# Mutations in a helical minibinder against Shewanella CutA

The binder covers a surface of β-strands and neighbouring loops on the divalent-cation tolerance protein CutA from Shewanella. The binding outcomes described here, like the structures behind them, come from computation and not from measurement.

Target sequence: MQPEYLMVITTCPDHDCAQRIASALVQAKLAACVQIVSPVTSVYHWQEQVCQETEYPLHIKCQAKHYQQLQQELQNLHPYEVPQIVAVPLTYGLPAYFDWIKDTTQP

Starting binder, 68 residues: STEAERRARMNAKFDALVEAYESGASEERIRYLNPIIIRAGYAVLARLLSDEQIAEVDRIHDYLRSLQ

In the starting model, binder helix 1 faces the target loop holding Pro79 and Glu81. Helix 2 lies across target Pro13, Tyr44, Glu53, Glu55 and Tyr80, while helices 3 and 4 meet the stretch from Trp46 to Cys51. Each mutant is built on, and compared with, the best design so far, called the template. Mutations always refer to the binder.

## Leu45→Val

This helix 3 mutant comes out ahead in the prediction and becomes the template. Valine packs against target Trp46, as leucine did. Binder Tyr42 now also reaches that ring and binder Asp58 hydrogen-bonds to target Gln47, while binder Ile54 and His61 leave Trp46 and Lys13 loses its bond to the target backbone. The shorter side chain may let the helices settle differently around the tryptophan.

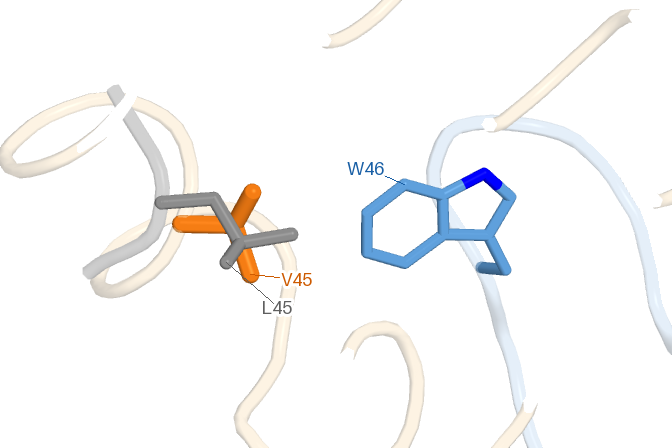
Leu45→Val beside target Trp46, with the old side chain gray, the new one orange and target residues blue. These views use one predicted model apiece and draw its polar contacts as dashes; the text goes by what most predictions agree on, which may be fewer bonds.

## Ala40→Ile

Ala40→Ile is predicted to be very harmful. The helix 2 alanine only grazes target Glu81 and Val82, and with isoleucine the model finds no reliable binding arrangement. A position with so little contact may still lack room for a branched side chain.

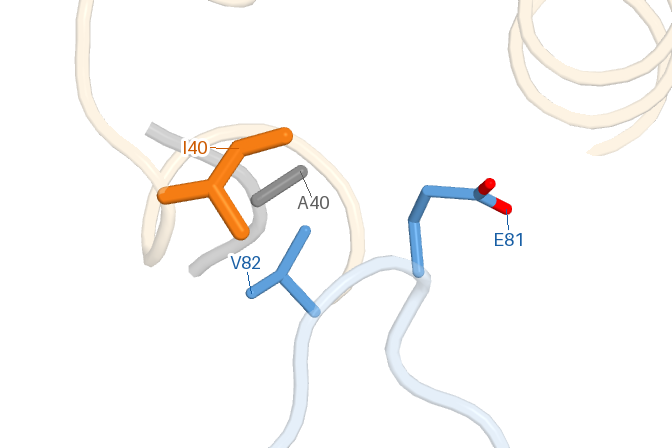
Ala40→Ile with target Glu81 and Val82.

## Arg6→Glu

The Arg6→Glu mutant is expected to be a far weaker binder. In the template, this helix 1 arginine lies just within reach of target Glu81. The mutant cannot be placed with confidence, plausibly because the reversed charge repels that glutamate.

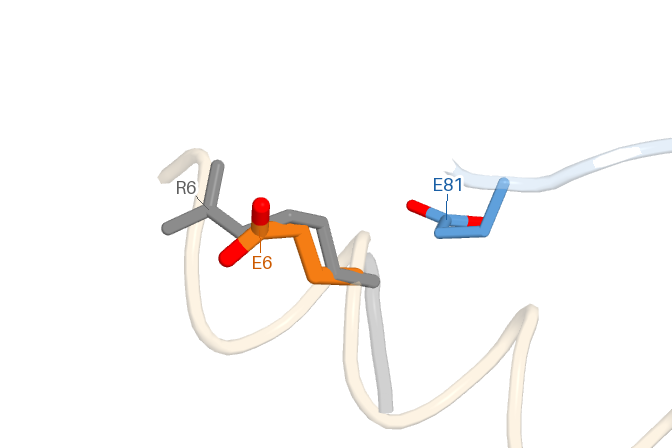
Arg6→Glu near target Glu81.

## Tyr42→Gln

Glutamine at position 42 leaves the prediction about level, and tyrosine stays. The helix 3 tyrosine packs against target Trp46 and Gln47. Glutamine gives up Trp46 but hydrogen-bonds to the side chain and backbone of Gln47, so polar contacts appear to compensate for the lost ring.

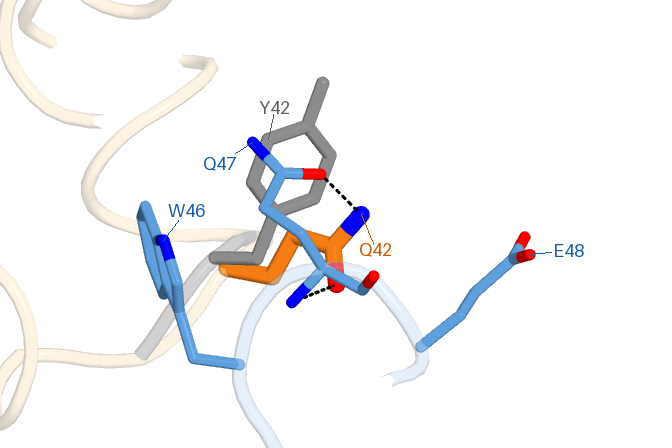
Tyr42→Gln with target Trp46, Gln47 and Glu48.

## Tyr42→Trp

With tryptophan here, the design comes out behind in the prediction. It packs against the same target residues as tyrosine, Trp46 and Gln47, so the contacts do not explain the loss. The larger ring may fit less comfortably.

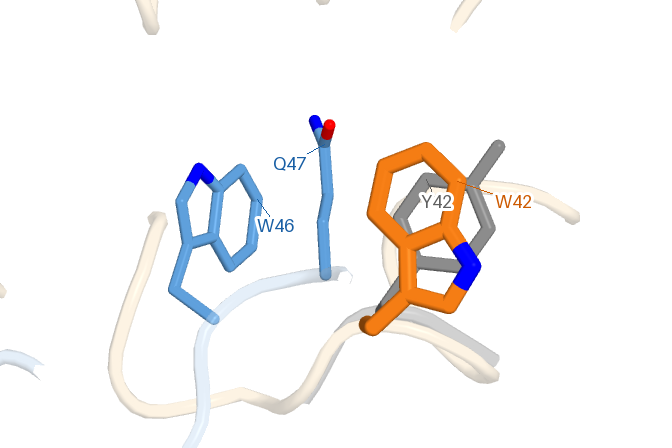
Tyr42→Trp with target Trp46 and Gln47.

## Asp58→Ser and Arg65→Gln

This helix 4 pair is predicted to be harmless, but brings no gain and is not kept. Ser58 preserves the aspartate's hydrogen bonds to target Trp46 and Gln47, suggesting that they need no charge. Gln65 exchanges the arginine's bond to target Gln49 for one to the Gln52 backbone.

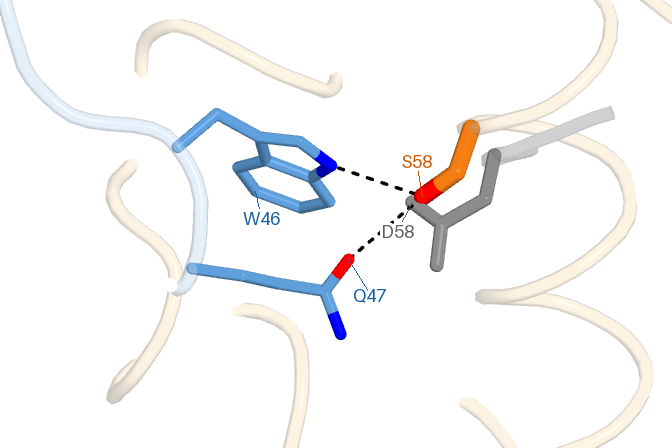
Asp58→Ser with target Trp46 and Gln47.

## Ala40→Arg and Tyr42→His

Together these mutations come out far behind in the prediction. No dependable complex emerges to replace the light touch of Ala40 on target Glu81 and Val82 or the packing of Tyr42 on Trp46 and Gln47. Crowding at position 40 would fit the isoleucine result, but the histidine may also contribute.

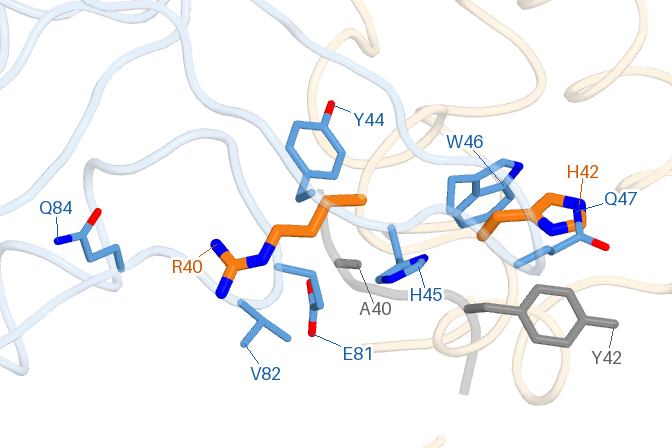
Ala40→Arg and Tyr42→His, overlaid on the template's pose, with target Tyr44, Trp46, Gln47, Glu81 and Val82.

## Ala40→Phe and Tyr42→Asn

A much weaker binder is expected from this pair, and its placement on the target is uncertain. Phenylalanine puts a rigid ring where alanine skims target Glu81 and Val82, while asparagine removes the ring that lies against Trp46. Bulk at position 40 is again a plausible cause, though neither change is tested alone.

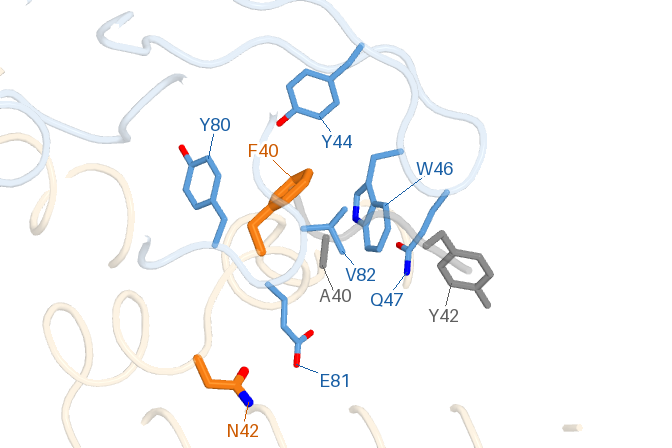
Ala40→Phe and Tyr42→Asn with target Trp46, Gln47, Tyr80, Glu81 and Val82.

## Arg9→Asp and Asp62→Glu

The combination is predicted to be severely harmful and yields no trustworthy pose. In the template, Arg9 on helix 1 forms a salt bridge with target Glu81, while Asp62 on helix 4 scarcely reaches Gln49. Turning an attraction into a repulsion is the likelier cause, but the two effects are not separated.

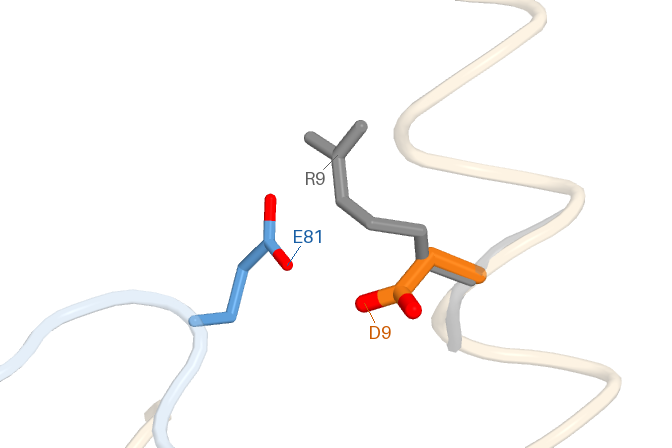
Arg9→Asp, overlaid on the template's pose, near target Glu81.

## Ile36→Val and Asp58→Asn

This double mutant is expected to be a stronger binder, and both mutations enter the template. Val36 on helix 2 retains the packing against target Pro79 and Tyr80, and Asn58 retains the hydrogen bonds to Trp46 and Gln47. These unchanged contacts do not explain the gain. A better fit at position 36 or one less negative charge near an acidic target could each contribute.

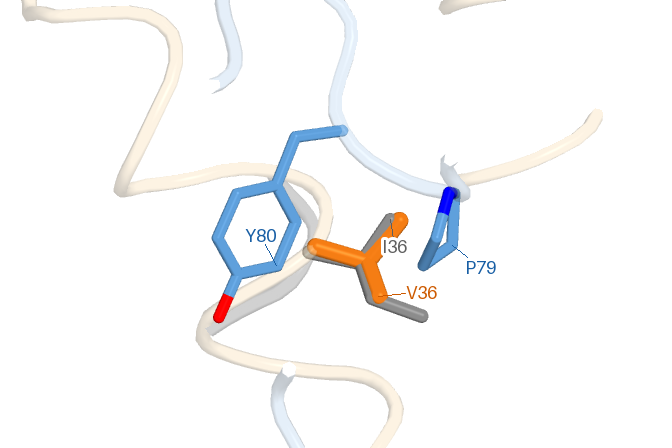
Ile36→Val with target Pro79 and Tyr80.

## Pro35→Arg

Pro35→Arg comes out far ahead in the prediction and is carried forward. The helix 2 proline packs only against target Glu53. Arginine forms salt bridges with Glu53 and Glu55, hydrogen-bonds to the Thr54 backbone and extends the packing to Pro13 and Tyr80. Binder Arg31 also pairs with Glu53, although binder Ile38 leaves target Tyr44. A long, positive side chain appears well matched to this acidic strand, and removing proline may also ease the helix.

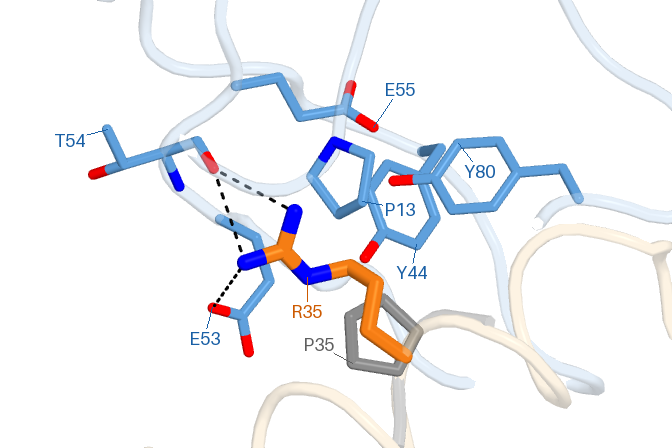
Pro35→Arg with target Pro13, Glu53, Thr54, Glu55 and Tyr80.

## Arg6→Tyr and Met10→Lys

These helix 1 mutations are predicted to be very harmful in combination. Arg6, salt-bridged to target Glu81 in the current template, gives way to a tyrosine that hardly meets it. Lys10 makes a bridge to Glu81 that methionine could not, but binder Arg9 loses its own, and Arg35 loses target Glu55 and Tyr80. Moving the positive charge along the helix evidently does not preserve the wider network.

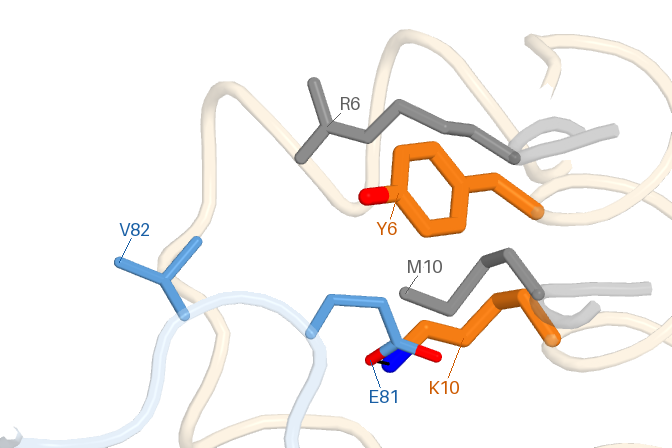
Arg6→Tyr and Met10→Lys with target Glu81 and Val82.

## Arg31→Asp and Val45→Ile

The prediction puts this mutant far behind the template. On helix 2, Asp31 loses the arginine's salt bridge to target Glu53 and makes no lasting contact, and binder Arg35 lets go of Glu55 and Tyr80. Ile45 still packs against target Trp46. Repulsion from the acidic strand is a reasonable inference, though the extra bulk at position 45 cannot be excluded.

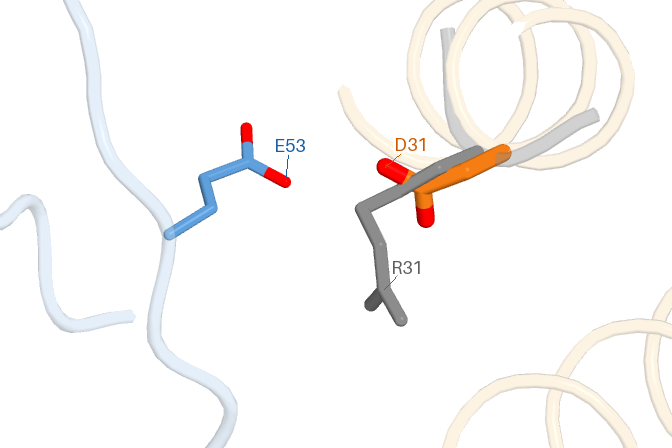
Arg31→Asp near target Glu53.

## Arg35→Lys

Lysine is predicted to be a neutral substitution, and arginine remains in the template. It keeps the salt bridge to target Glu53, the bond to the Thr54 backbone and the packing on Pro13, but not the contacts with Glu55 and Tyr80. Length and positive charge seem to matter more than arginine's full reach.

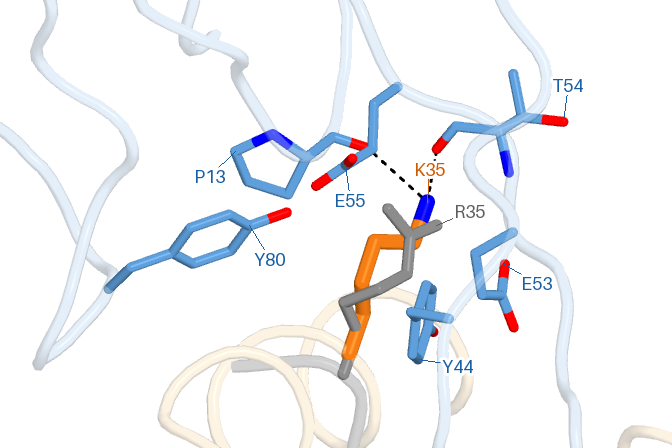
Arg35→Lys with target Pro13, Glu53, Thr54, Glu55 and Tyr80.

## Ala40→Ile with Arg35 present

On the current template, Ala40→Ile is expected to give a weaker binder, though the loss is smaller than before. Isoleucine now packs against target Tyr80 and Val82, but binder Arg31 loses Glu53 and Arg35 loses its bridge to Glu55. The added bulk may shift helix 2 at the expense of its charged contacts.

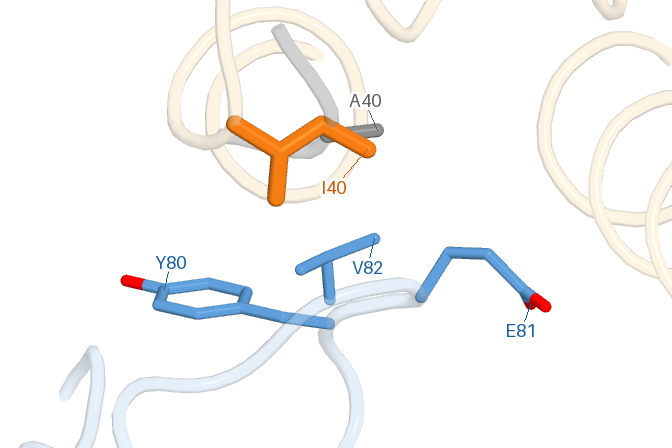
Ala40→Ile with target Tyr80, Glu81 and Val82.

## Arg9→Asn

This mutant comes out behind in the prediction. The short, neutral asparagine makes no steady contact in place of the salt bridge to target Glu81, and binder Lys13 loses its bridge to the same residue. Losing the positive side chain therefore appears costly even without introducing an acid.

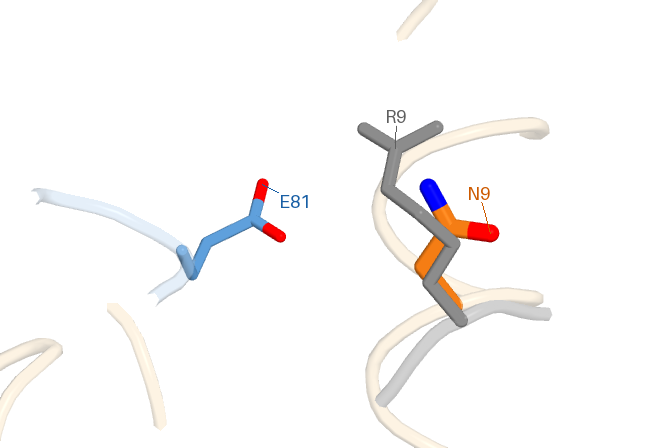
Arg9→Asn near target Glu81.

## Tyr42→Phe

Tyr42→Phe makes little difference to predicted binding and is not adopted. Phenylalanine packs against target Trp46 and Gln47 just as tyrosine does, which suggests that the hydroxyl group is dispensable.

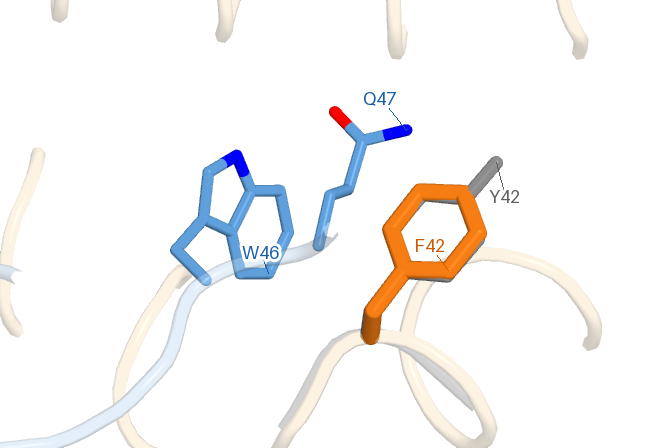
Tyr42→Phe with target Trp46 and Gln47.

## Arg65→Lys

This substitution is predicted to be harmless, with no advantage over the template. Arg65 now only brushes target Gln49 and Val50, whereas lysine hydrogen-bonds to Gln49. Binder Arg35 loses its bridge to target Glu55, and the changes either offset each other or matter little.

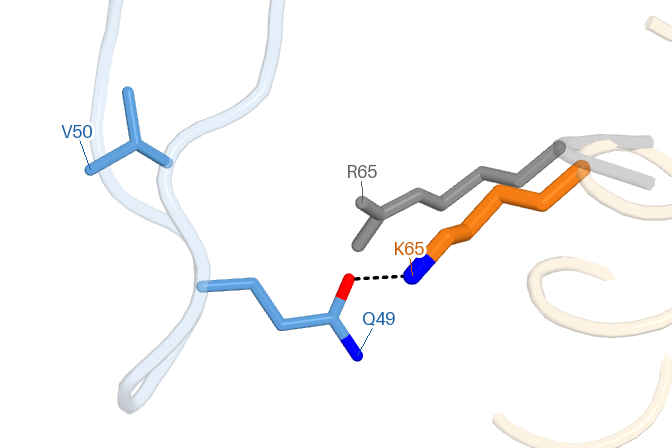
Arg65→Lys with target Gln49 and Val50.

## The resulting design

The best design carries Pro35→Arg, Ile36→Val, Leu45→Val and Asp58→Asn. It is expected to be a much stronger binder than the starting design, and its interface is modelled with confidence.

Final sequence: STEAERRARMNAKFDALVEAYESGASEERIRYLNRVIIRAGYAVVARLLSDEQIAEVNRIHDYLRSLQ

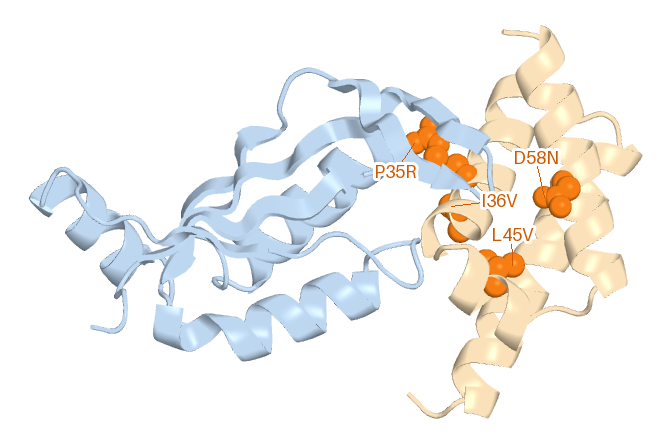
The final complex, with the target pale blue, the binder pale orange and side chains that differ from the start as orange spheres.

## What CutA wants from a binder

The predictions favor long, positive side chains facing the target's acidic sites. Binder Arg6, Arg9 and Lys13 gather around target Glu81, while Arg31, Arg35 and Arg39 meet Glu53 and Glu55. Position 35 gives the largest predicted gain, and lysine serves about as well there as arginine.

Nonpolar packing completes the interface: binder Tyr32 lies on target Pro13 and Asp14, Val36 on Pro79 and Tyr80, and Ile38, Tyr42 and Val45 on Trp46. The predictions prefer valine to leucine at position 45 and accept tyrosine, phenylalanine or glutamine at 42. Position 58 hydrogen-bonds to target Trp46 and Gln47 as aspartate, serine or asparagine, and position 65 appears tolerant.

The predictions argue against tryptophan at position 42, against enlarging Ala40, and against giving up the positive charges at 6, 9 and 31, above all for acidic residues. The evidence for position 31, and for an acid at 9, comes only from double mutants.